# Fitting a minibinder to a Bacillus carrier domain-containing protein

A protein surface that mixes hydrophobic side chains with charged ones poses a chemical problem: a binder has to cover the oily groups without stranding the charges away from water or a partner. The largely helical site on this target, a carrier domain-containing protein from Bacillus, was such a surface.

Target sequence: MTMDATPYDRFIKTIAFFSFINQNVTYINLLERSRGMNELTLTEVEEKIVQLVMNKLSLNEQPGRDDSLKALGLNSVQIVSFVISLEDTFHIAFEDEELHPDHFRTLDRLFTLVKNKLTKTL

Starting 88-residue minibinder: SVLEIFEQLDNASKQPNGYETFLKLIYRAFKELKKIKKAMGEPFSEEEKQILLNRLKSAFKKNLELFKDYPDEIKNMFELIEETVASL

Backbone model:
Amino acid sequence: MTMDATPYDRFIKTIAFFSFINQNVTYINLLERSRGMNELTLTEVEEKIVQLVMNKLSLNEQPGRDDSLKALGLNSVQIVSFVISLEDTFHIAFEDEELHPDHFRTLDRLFTLVKNKLTKTL
Amino acid sequence: SVLEIFEQLDNASKQPNGYETFLKLIYRAFKELKKIKKAMGEPFSEEEKQILLNRLKSAFKKNLELFKDYPDEIKNMFELIEETVASL
């Protein structure tokens, strides 16, 4: 059996190795989050969330806090894309059970989800 | 492992809730890839990104039937894959 069959095979083996080694990176993620986000006010968090929603849905004006984001065009695939954007913007990591669609129904629900995540790790 | 997630992605349509399964698995795949990037200490190379693009697009194409009633989501999934891999 050859260990050098394809570039894909070599790359995937490297990925598996580093994935196994990386089990203890949680502490580093907490340090990055503390350094990057300690100075944000609640208003700044909300403003960043609104900007991300407006960009994702190509909106020209801010939705109301209780407006249905689904009715404005946020579909399930865009929710996944949006979650990744939130994680990158705020340096947070959501758990699977936090990805329930109810959290993404309105801006008010989104604000609550993100603010809770930011305060729980502090 | 991310390899197990890729195999599960390929077979998502065999699950009773294949649509939801695919969405959760694609998110988990990217989360694991970001962990691997941190463990490597450097971004993925352009060759590595192309391998990832091809692998994830192949998995999605095998499961296009799950999205047949949602053509906008098909477009959005290709955009998600391309944008997220580019950021790795």
């Amino acid at each position: 059996m050859t260990m050098d069959a394809t570039p894909y095979d070599r790359f995937i083996k490297t990925i598996a190795f580093f994935s196994f080694i990386n089990q203890n990176v949680t502490y580093i993620n907490l340090l990055e989050r503390s350094r990057g986000m300690n100075e944000l006010t609640l208003t700044e968090v909300e403003e960043k969330i609104v900007q991300l929603v407006m960009n994702k849905l190509s909106l020209n004006e801010q939705p109301g806090r209780d407006d249905s984001l689904k009715a404005l065009g946020l579909n399930s695939v865009q929710i996944v894309s949006f979650v990744i954007s939130l994680e990158d913007t705020f340096h947070i990591a959501f758990e699977d059970e936090e990805l329930h669609p109810d959290h993404f129904r309105t801006l008010d629900r989104l604000f609550t989800l993100v603010k809770n995540k930011l305060t729980k790790t502090l | 492992s991310v390899l197990e997630i890729f195999e599960q992605l390929d077979n998502a349509s065999k699950q009773p809730n294949g649509y939801e399964t695919f969405l959760k698995l694609i998110y988990r795949a990217f989360k694991e890839l970001k962990k691997i990037k941190k463990a490597m200490g450097e971004p993925f190379s352009e060759e590595e990104k192309q391998i990832l693009l091809n692998r994830l697009k192949s998995a999605f194409k095998k499961n296009l039937e799950l999205f047949k009633d949602y053509p906008d989501e098909i477009k959005n999934m290709f955009e998600l894959i391309e944008e997220t891999v580019a950021s790795l």

All structures and binding outcomes described here were computational estimates, and none was measured. Each trial mutated the binder and compared the variant with the baseline, the best design up to that point.

## The hydrophobic patches and their acidic border

Trial 1 combined p.Glu48Leu in helix 3 with p.Met77Ile in helix 4. The original residues lay against target Phe11 and Val77, respectively. The variant was predicted to bind far worse, and no reliable binding arrangement emerged. Both replacements were hydrophobic, suggesting that matching an oily partner was not enough.

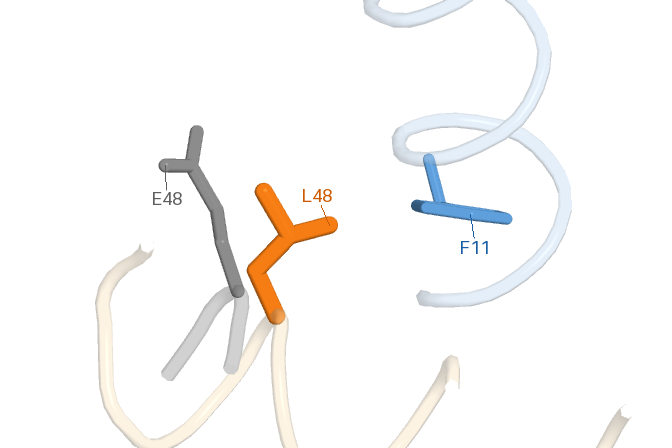
The p.Glu48Leu mutation beside target Phe11, with the old side chain gray, the new one orange and target residues blue. In every panel, a dashed line is a polar contact in that particular model; a bond that most other predictions lack is treated as absent in the text.

Trial 2 made p.Arg28Lys, at a salt bridge to target Asp96, and p.Arg55Tyr, at a position with no steady partner. The modelled grip neither tightened nor loosened appreciably, so the baseline stood. Lysine kept the bridge, probably because its positive charge sufficed, and tyrosine found no lasting contact. Binder Lys31 gained a salt bridge to target Glu87.

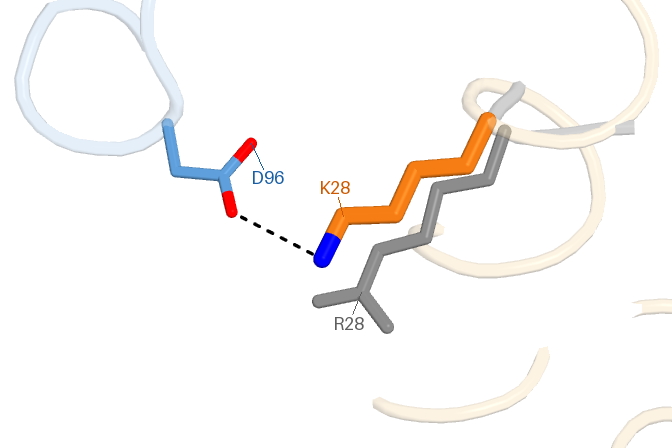
The p.Arg28Lys mutation beside target Asp96.

Trial 3 paired p.Met40Phe with p.Glu73Val. The methionine touched target Phe18, while the glutamate rested on target Asn75 and Val77 and hydrogen-bonded to the backbone of target Ser76. Together the mutations strongly disfavored predicted binding. Phenylalanine reached target Thr14 as well as Phe18, and valine kept the packing but lost the hydrogen bond. Binder Phe44 also parted from target Ile15. Either the added bulk or the lost carboxylate could have been responsible.

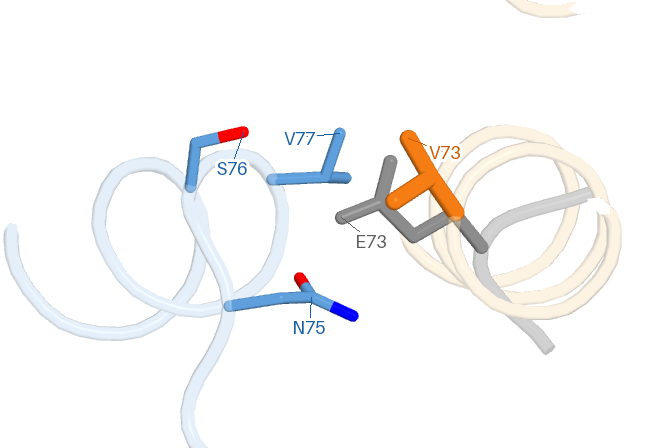
The p.Glu73Val mutation with target Asn75, Ser76 and Val77.

Trial 4 introduced p.Tyr27Phe and p.Met40Lys, both in helix 2. The tyrosine sat among target Val83, Ile84, Glu87 and Leu99, hydrogen-bonding to that glutamate and to the backbone of target Phe94. The methionine lay on target Phe18. Binding was expected to be stronger than the baseline's, and both mutations were carried forward.

The new ring gave up the hydrogen bonds but added packing against target Val80 and Phe94, while lysine still touched target Phe18. Binder Lys24 and Arg28 packed against target Asp96, and binder Lys31 bridged to target Glu87. Burying the hydroxyl may have cost more than its hydrogen bonds repaid, although neither mutation was tested alone.

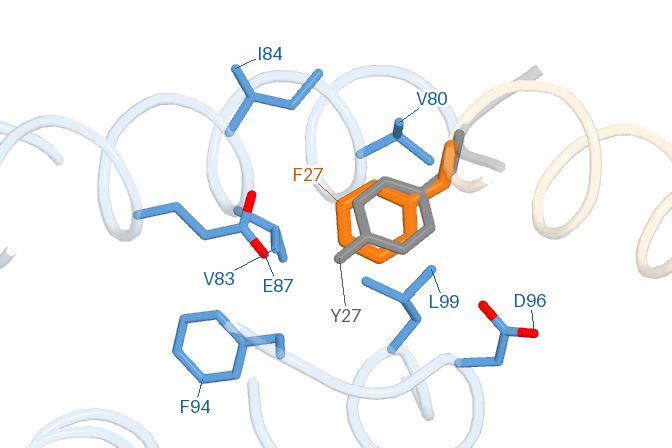
The p.Tyr27Phe mutation among target Val80, Val83, Ile84, Glu87, Phe94 and Leu99.

## Helix 2 and its flanking contacts

Trial 5 tested p.Phe27Lys, in the pocket around target Val83 and Phe94, with p.Ile36Gln, where isoleucine touched target Ile15, Phe18 and Ser19. Predicted binding worsened sharply, and the binder could not be placed with confidence. Charged and polar groups were probably costly to bury against these hydrophobic surfaces.

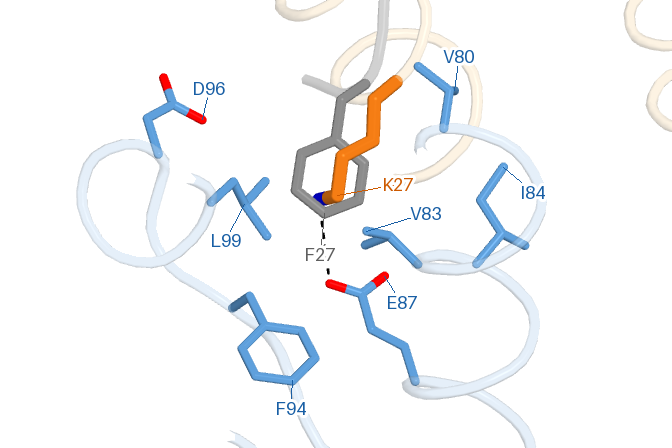
The p.Phe27Lys mutation among target Val80, Val83, Ile84, Glu87, Phe94 and Leu99.

Trial 6 joined p.Lys35Gly, at a residue that grazed target Asn22, to p.Glu73Asp, at the contact with target Asn75, Ser76 and Val77. This variant was computed to bind worse. Glycine still grazed the same partner. Aspartate stayed against target Val77 but hydrogen-bonded to target Asn75 instead of Ser76, and binder Asn76 lost its own bond to that asparagine. The shorter acid may have disturbed this network, or glycine may have destabilized helix 2.

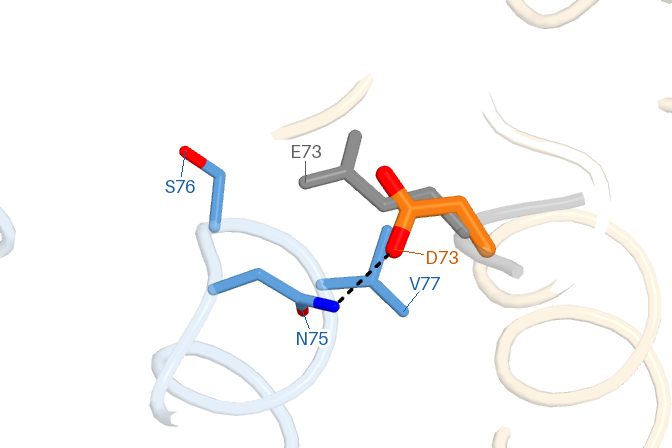
The p.Glu73Asp mutation with target Asn75, Ser76 and Val77.

Trial 7 made p.Leu23Trp and p.Lys34Gln. The leucine covered target Val77 and Val80, and the lysine formed a salt bridge with target Asp88. The predicted grip loosened greatly, leaving no dependable model of the complex. Tryptophan may have been too large for the space, and neutral glutamine could not replace an ion pair.

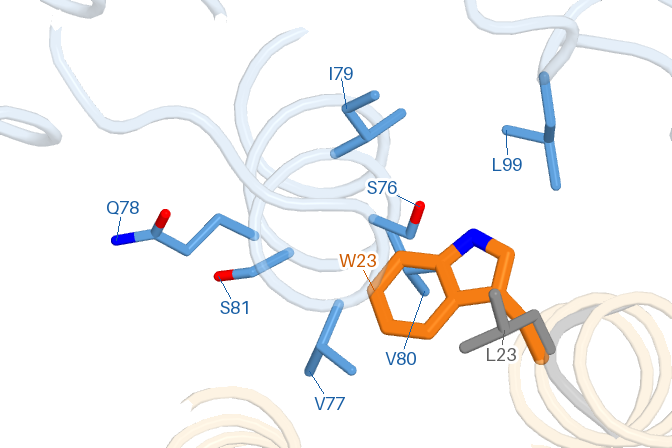
The p.Leu23Trp variant laid onto the baseline pose, with target Ser76 through Ser81 and Leu99.

Trial 8 combined p.Tyr19Asp, where tyrosine leaned on target Ser76, with p.Phe27Glu, where phenylalanine filled the pocket. The pair heavily disfavored computed binding, and the binder's placement became uncertain. A plausible cause was that glutamate brought a negative charge into a hydrophobic hollow bordered by target Glu87, though losing the tyrosine ring may have contributed.

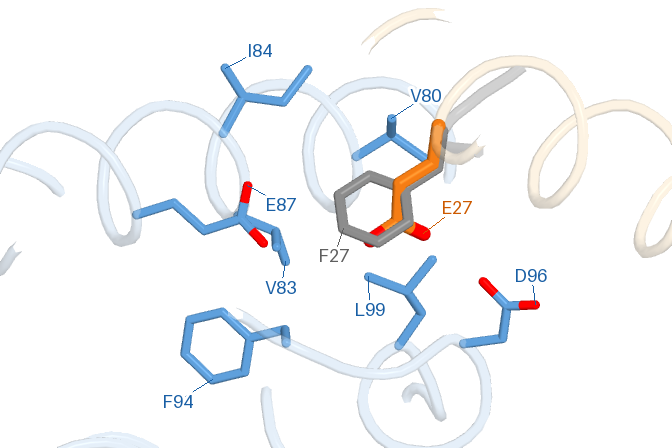
The p.Phe27Glu variant laid onto the baseline pose, with target Val80, Val83, Ile84, Glu87, Phe94 and Leu99.

Trial 9 introduced p.Phe44Thr in a loop and p.Phe67Ile in helix 3. The first ring lay across target Phe11 and Ile15, while the second only brushed target Val77. Binding was expected to be much weaker than the baseline's, and no trustworthy pose was found. Threonine was probably too small and polar to cover the patch, but the second ring might also have supported the binder's fold.

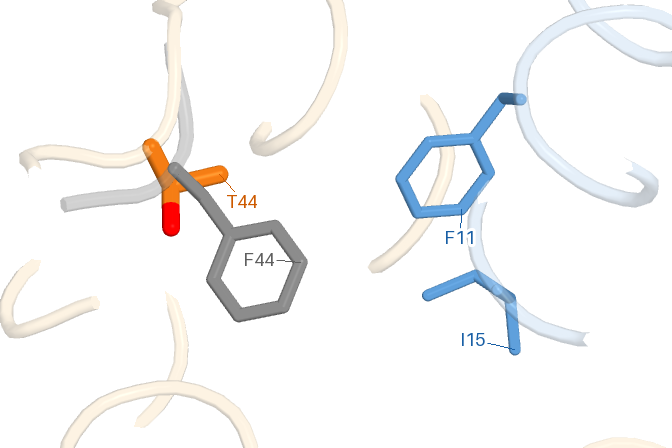
The p.Phe44Thr variant laid onto the baseline pose, with target Phe11 and Ile15.

Trial 10 paired p.Lys31Met, at the salt bridge to target Glu87, with p.Ala39Glu, where alanine met target Phe18. Modelled binding worsened greatly, without a reliable structure to inspect. Methionine offered no charge to the acid, and glutamate probably fitted poorly where a methyl group had faced an aromatic ring.

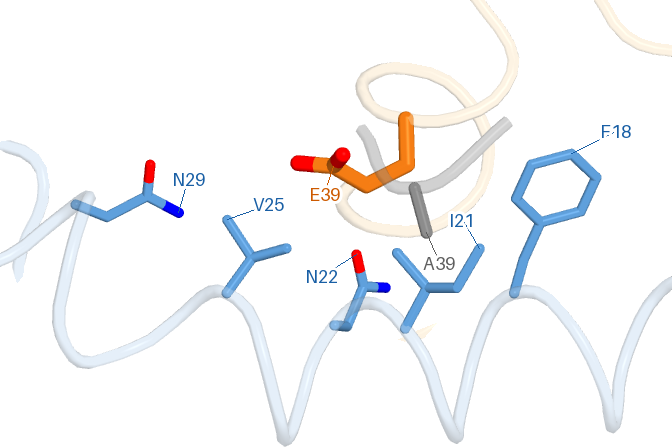
The p.Ala39Glu mutation with target Phe18, Ile21, Asn22, Val25 and Asn29.

Trial 11 tested p.Tyr19Asn and p.Lys34Val, replacing the ring against target Ser76 and the charge paired with target Asp88. The variant was predicted to bind far worse, and its contacts could not be assigned. Both positions had now figured in large losses twice, which hinted that the ring, the salt bridge or both mattered.

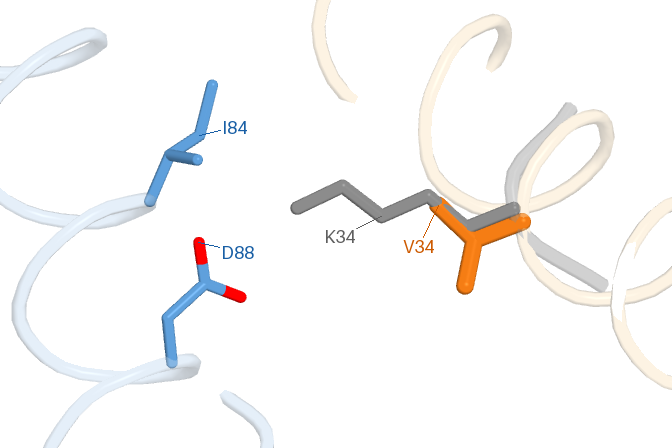
The p.Lys34Val variant laid onto the baseline pose, with target Ile84 and Asp88.

## The surfaces around target Val77 and Phe11

Trial 12 made p.Leu23Val and p.Glu73Arg. Both original residues touched target Val77, with the leucine also reaching target Val80 and the glutamate target Asn75 and Ser76. The computed grip loosened drastically, and no convincing complex formed. Valine may have fallen short of its partners, while arginine reversed the charge and added bulk nearby.

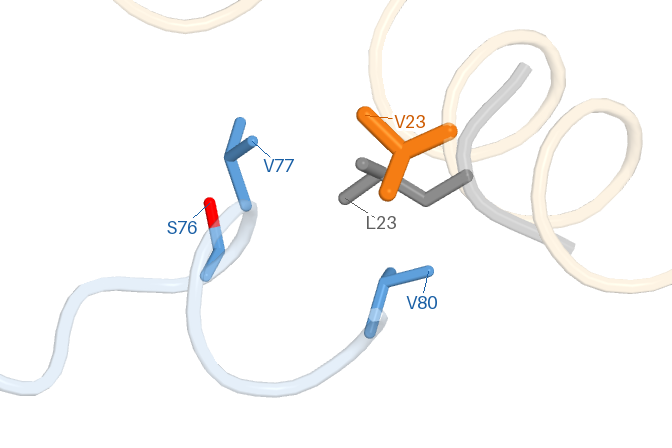
The p.Leu23Val mutation with target Ser76, Val77 and Val80.

Trial 13 combined p.Ile36Val, facing target Ile15, Phe18 and Ser19, with p.Glu73Phe, facing target Asn75 through Val77. These mutations strongly disfavored predicted binding and left the pose unresolved. Exchanging a carboxylate for a ring was the larger chemical change, but the loss of a methyl group from isoleucine could not be excluded as a cause.

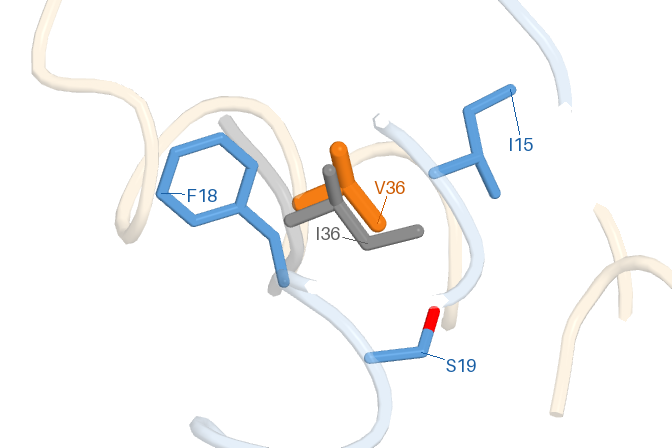
The p.Ile36Val mutation with target Ile15, Phe18 and Ser19.

Trial 14 altered helix 3 with p.Ile51Leu and p.Arg55Asn. The isoleucine contacted target Tyr8 and Phe11, and the arginine skimmed that tyrosine. Binding was expected to be about on par with the baseline's, and neither mutation was kept. Leucine retained both partners and added target Pro7, while asparagine remained marginal. This edge seemed to tolerate a change of hydrophobic shape.

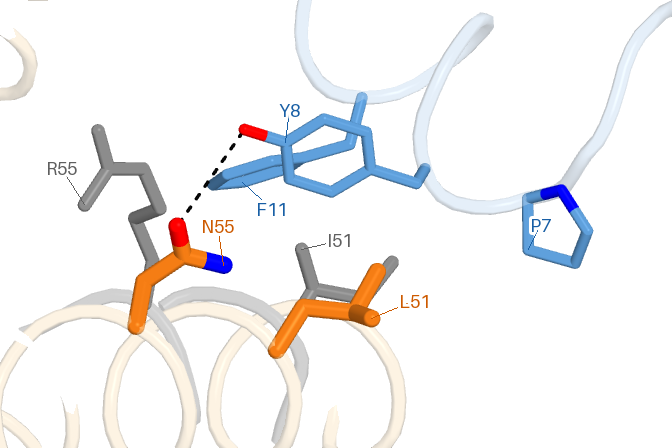
The p.Ile51Leu and p.Arg55Asn mutations with target Pro7, Tyr8 and Phe11.

Trial 15 paired p.Lys35Glu, at the light contact with target Asn22, with p.Glu73Val, opposite target Asn75 through Val77. Predicted binding worsened severely. The new glutamate touched target Val25, valine again packed without the backbone hydrogen bond, and binder Phe44 lost target Phe11. A second large loss involving this valine cast suspicion on it, perhaps because it lacked charge or because its branched side chain suited a helix poorly.

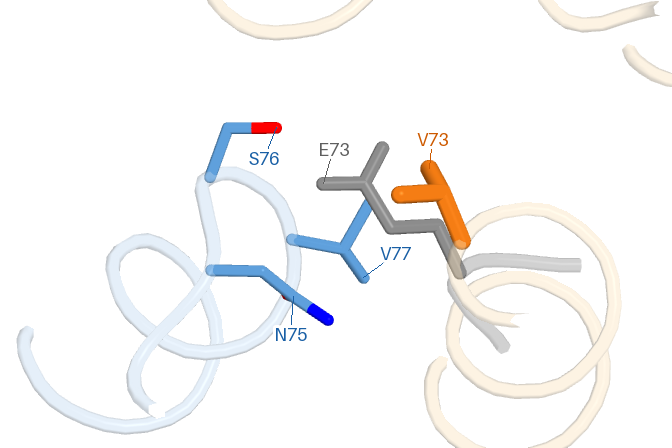
The p.Glu73Val mutation beside target Asn75, Ser76 and Val77.

Trial 16 introduced p.Gln15Met, at a loop position with no steady partner, and p.Asn76Ser in helix 4. The asparagine hydrogen-bonded to target Asn75 and touched target Val77 and Gln78. The variant was predicted to bind better and became the baseline, carrying both mutations forward.

The new serine kept the hydrogen bond and the contact with target Val77, but no longer reached target Gln78. Methionine found no steady partner. Binder Leu80 gained packing against target Val77, so the smaller serine may have let helix 4 settle more closely, although the contacts did not establish which mutation helped. Binder Glu73 lost its bond to the backbone of target Ser76, suggesting that this bond alone did not explain the earlier losses.

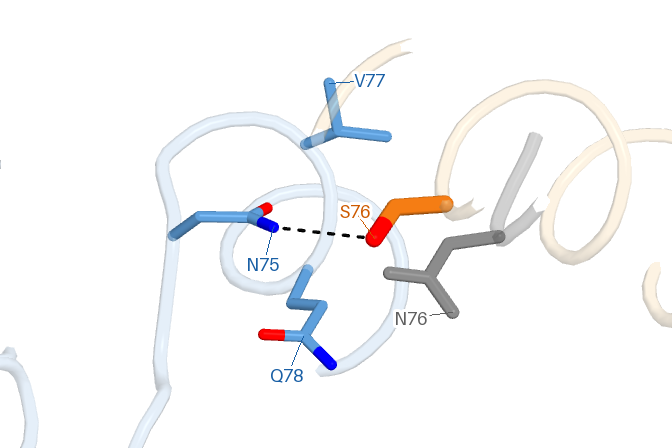
The p.Asn76Ser mutation with target Asn75, Val77 and Gln78.

## The nonpolar faces of the binder helices

Trial 17 made p.Lys40Thr, opposite target Phe18, and p.Leu80Ala, where leucine spanned target Val77, Val80 and Ser81. The modelled grip loosened. Threonine preserved its contact, but alanine only just reached target Val77. Lost hydrophobic coverage was the likely cause, even though binder Phe30 now touched target Val80.

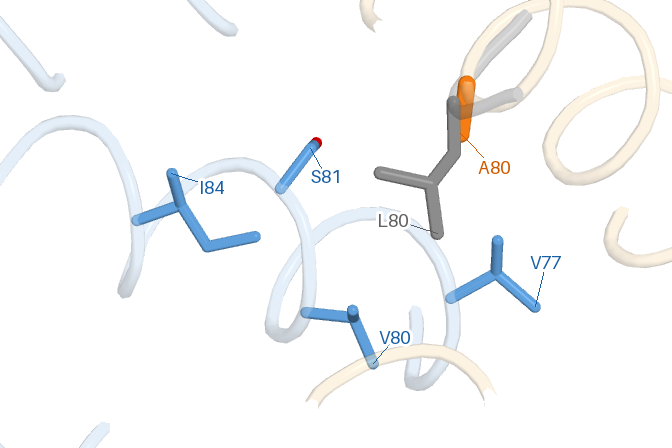
The p.Leu80Ala mutation with target Val77, Val80, Ser81 and Ile84.

Trial 18 combined p.Leu52Arg with p.Phe67Leu in helix 3. The original leucine rested on target Phe11, and the phenylalanine brushed target Val77. The pair greatly disfavored computed binding. Neither replacement held a steady contact, binder Leu3 lost target Ile12 and Ile15, and binder Ile36 also lost the latter. The arginine's charge may have disrupted the whole hydrophobic cluster.

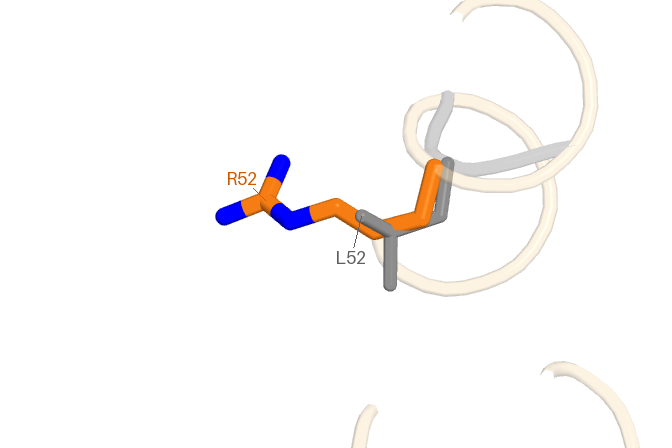
The p.Leu52Arg mutation, with the old binder laid onto the new pose and no target residue near enough to draw.

Trial 19 tested p.Phe27Val, in the pocket around target Val83 and Phe94, with p.Ile36Thr, where isoleucine covered target Ile15 and Phe18. Binding was expected to be far weaker than the baseline's. Valine retained only target Val80, and threonine only target Phe18. The smaller side chains apparently left both hydrophobic surfaces underfilled.

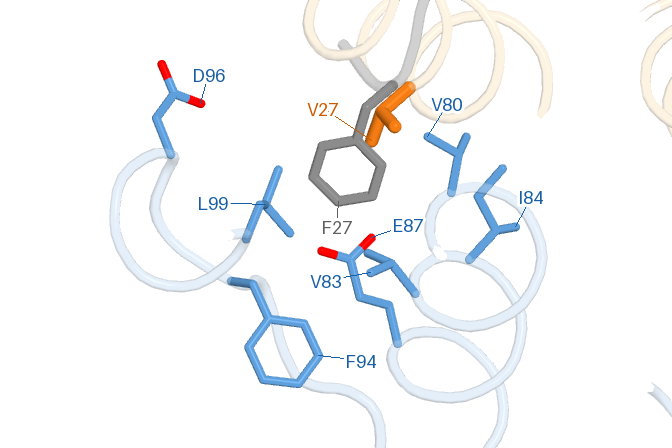
The p.Phe27Val mutation among target Val80, Val83, Ile84, Glu87, Phe94 and Leu99.

## The whole interface

The best design came from trial 16 and carried p.Gln15Met, p.Tyr27Phe, p.Met40Lys and p.Asn76Ser. It was predicted to bind far better than the starting design, with a confidently modelled interface.

Final sequence: SVLEIFEQLDNASKMPNGYETFLKLIFRAFKELKKIKKAKGEPFSEEEKQILLNRLKSAFKKNLELFKDYPDEIKSMFELIEETVASL

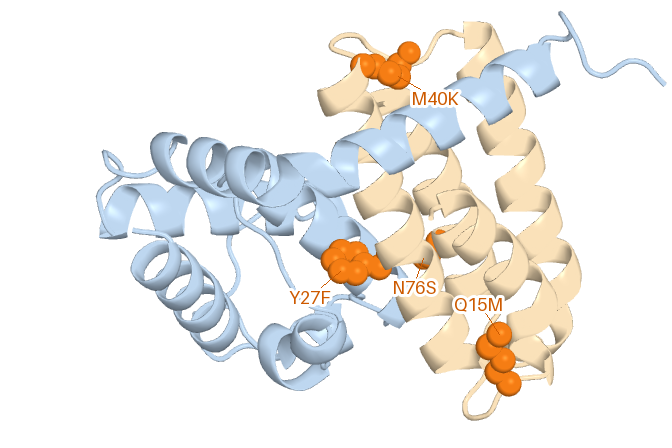
The final complex, with the target pale blue, the binder pale orange and side chains that differ from the start as orange spheres.

The predictions favored hydrophobic coverage of two target surfaces. On one, binder Phe27 filled the pocket formed by target Val80, Val83, Ile84, Phe94 and Leu99, with binder Leu23, Phe30, Met77 and Leu80 covering the adjoining helix face. On the other, binder Leu3, Ile36, Ala39, Phe44 and Leu52 enclosed target Phe11, Ile15 and Phe18, with isoleucine or leucine acceptable at binder position 51.

Around these surfaces, the favored design set binder Arg28, Lys31 and Lys34 against target Asp96, Glu87 and Asp88, respectively, and lysine also served at position 28. Near target Asn75 through Val77, it kept the binder's Tyr19 and Glu73 and used a small hydrogen-bonding residue at binder position 76.

The predictions disfavored variants that put charged, polar or smaller side chains into the hydrophobic clusters, changed the size of binder Leu23, removed the lysines facing target Glu87 and Asp88, or replaced binder Glu73. Because mutations always came in pairs, these preferences remained inferences, best supported where different replacements at one position pointed the same way.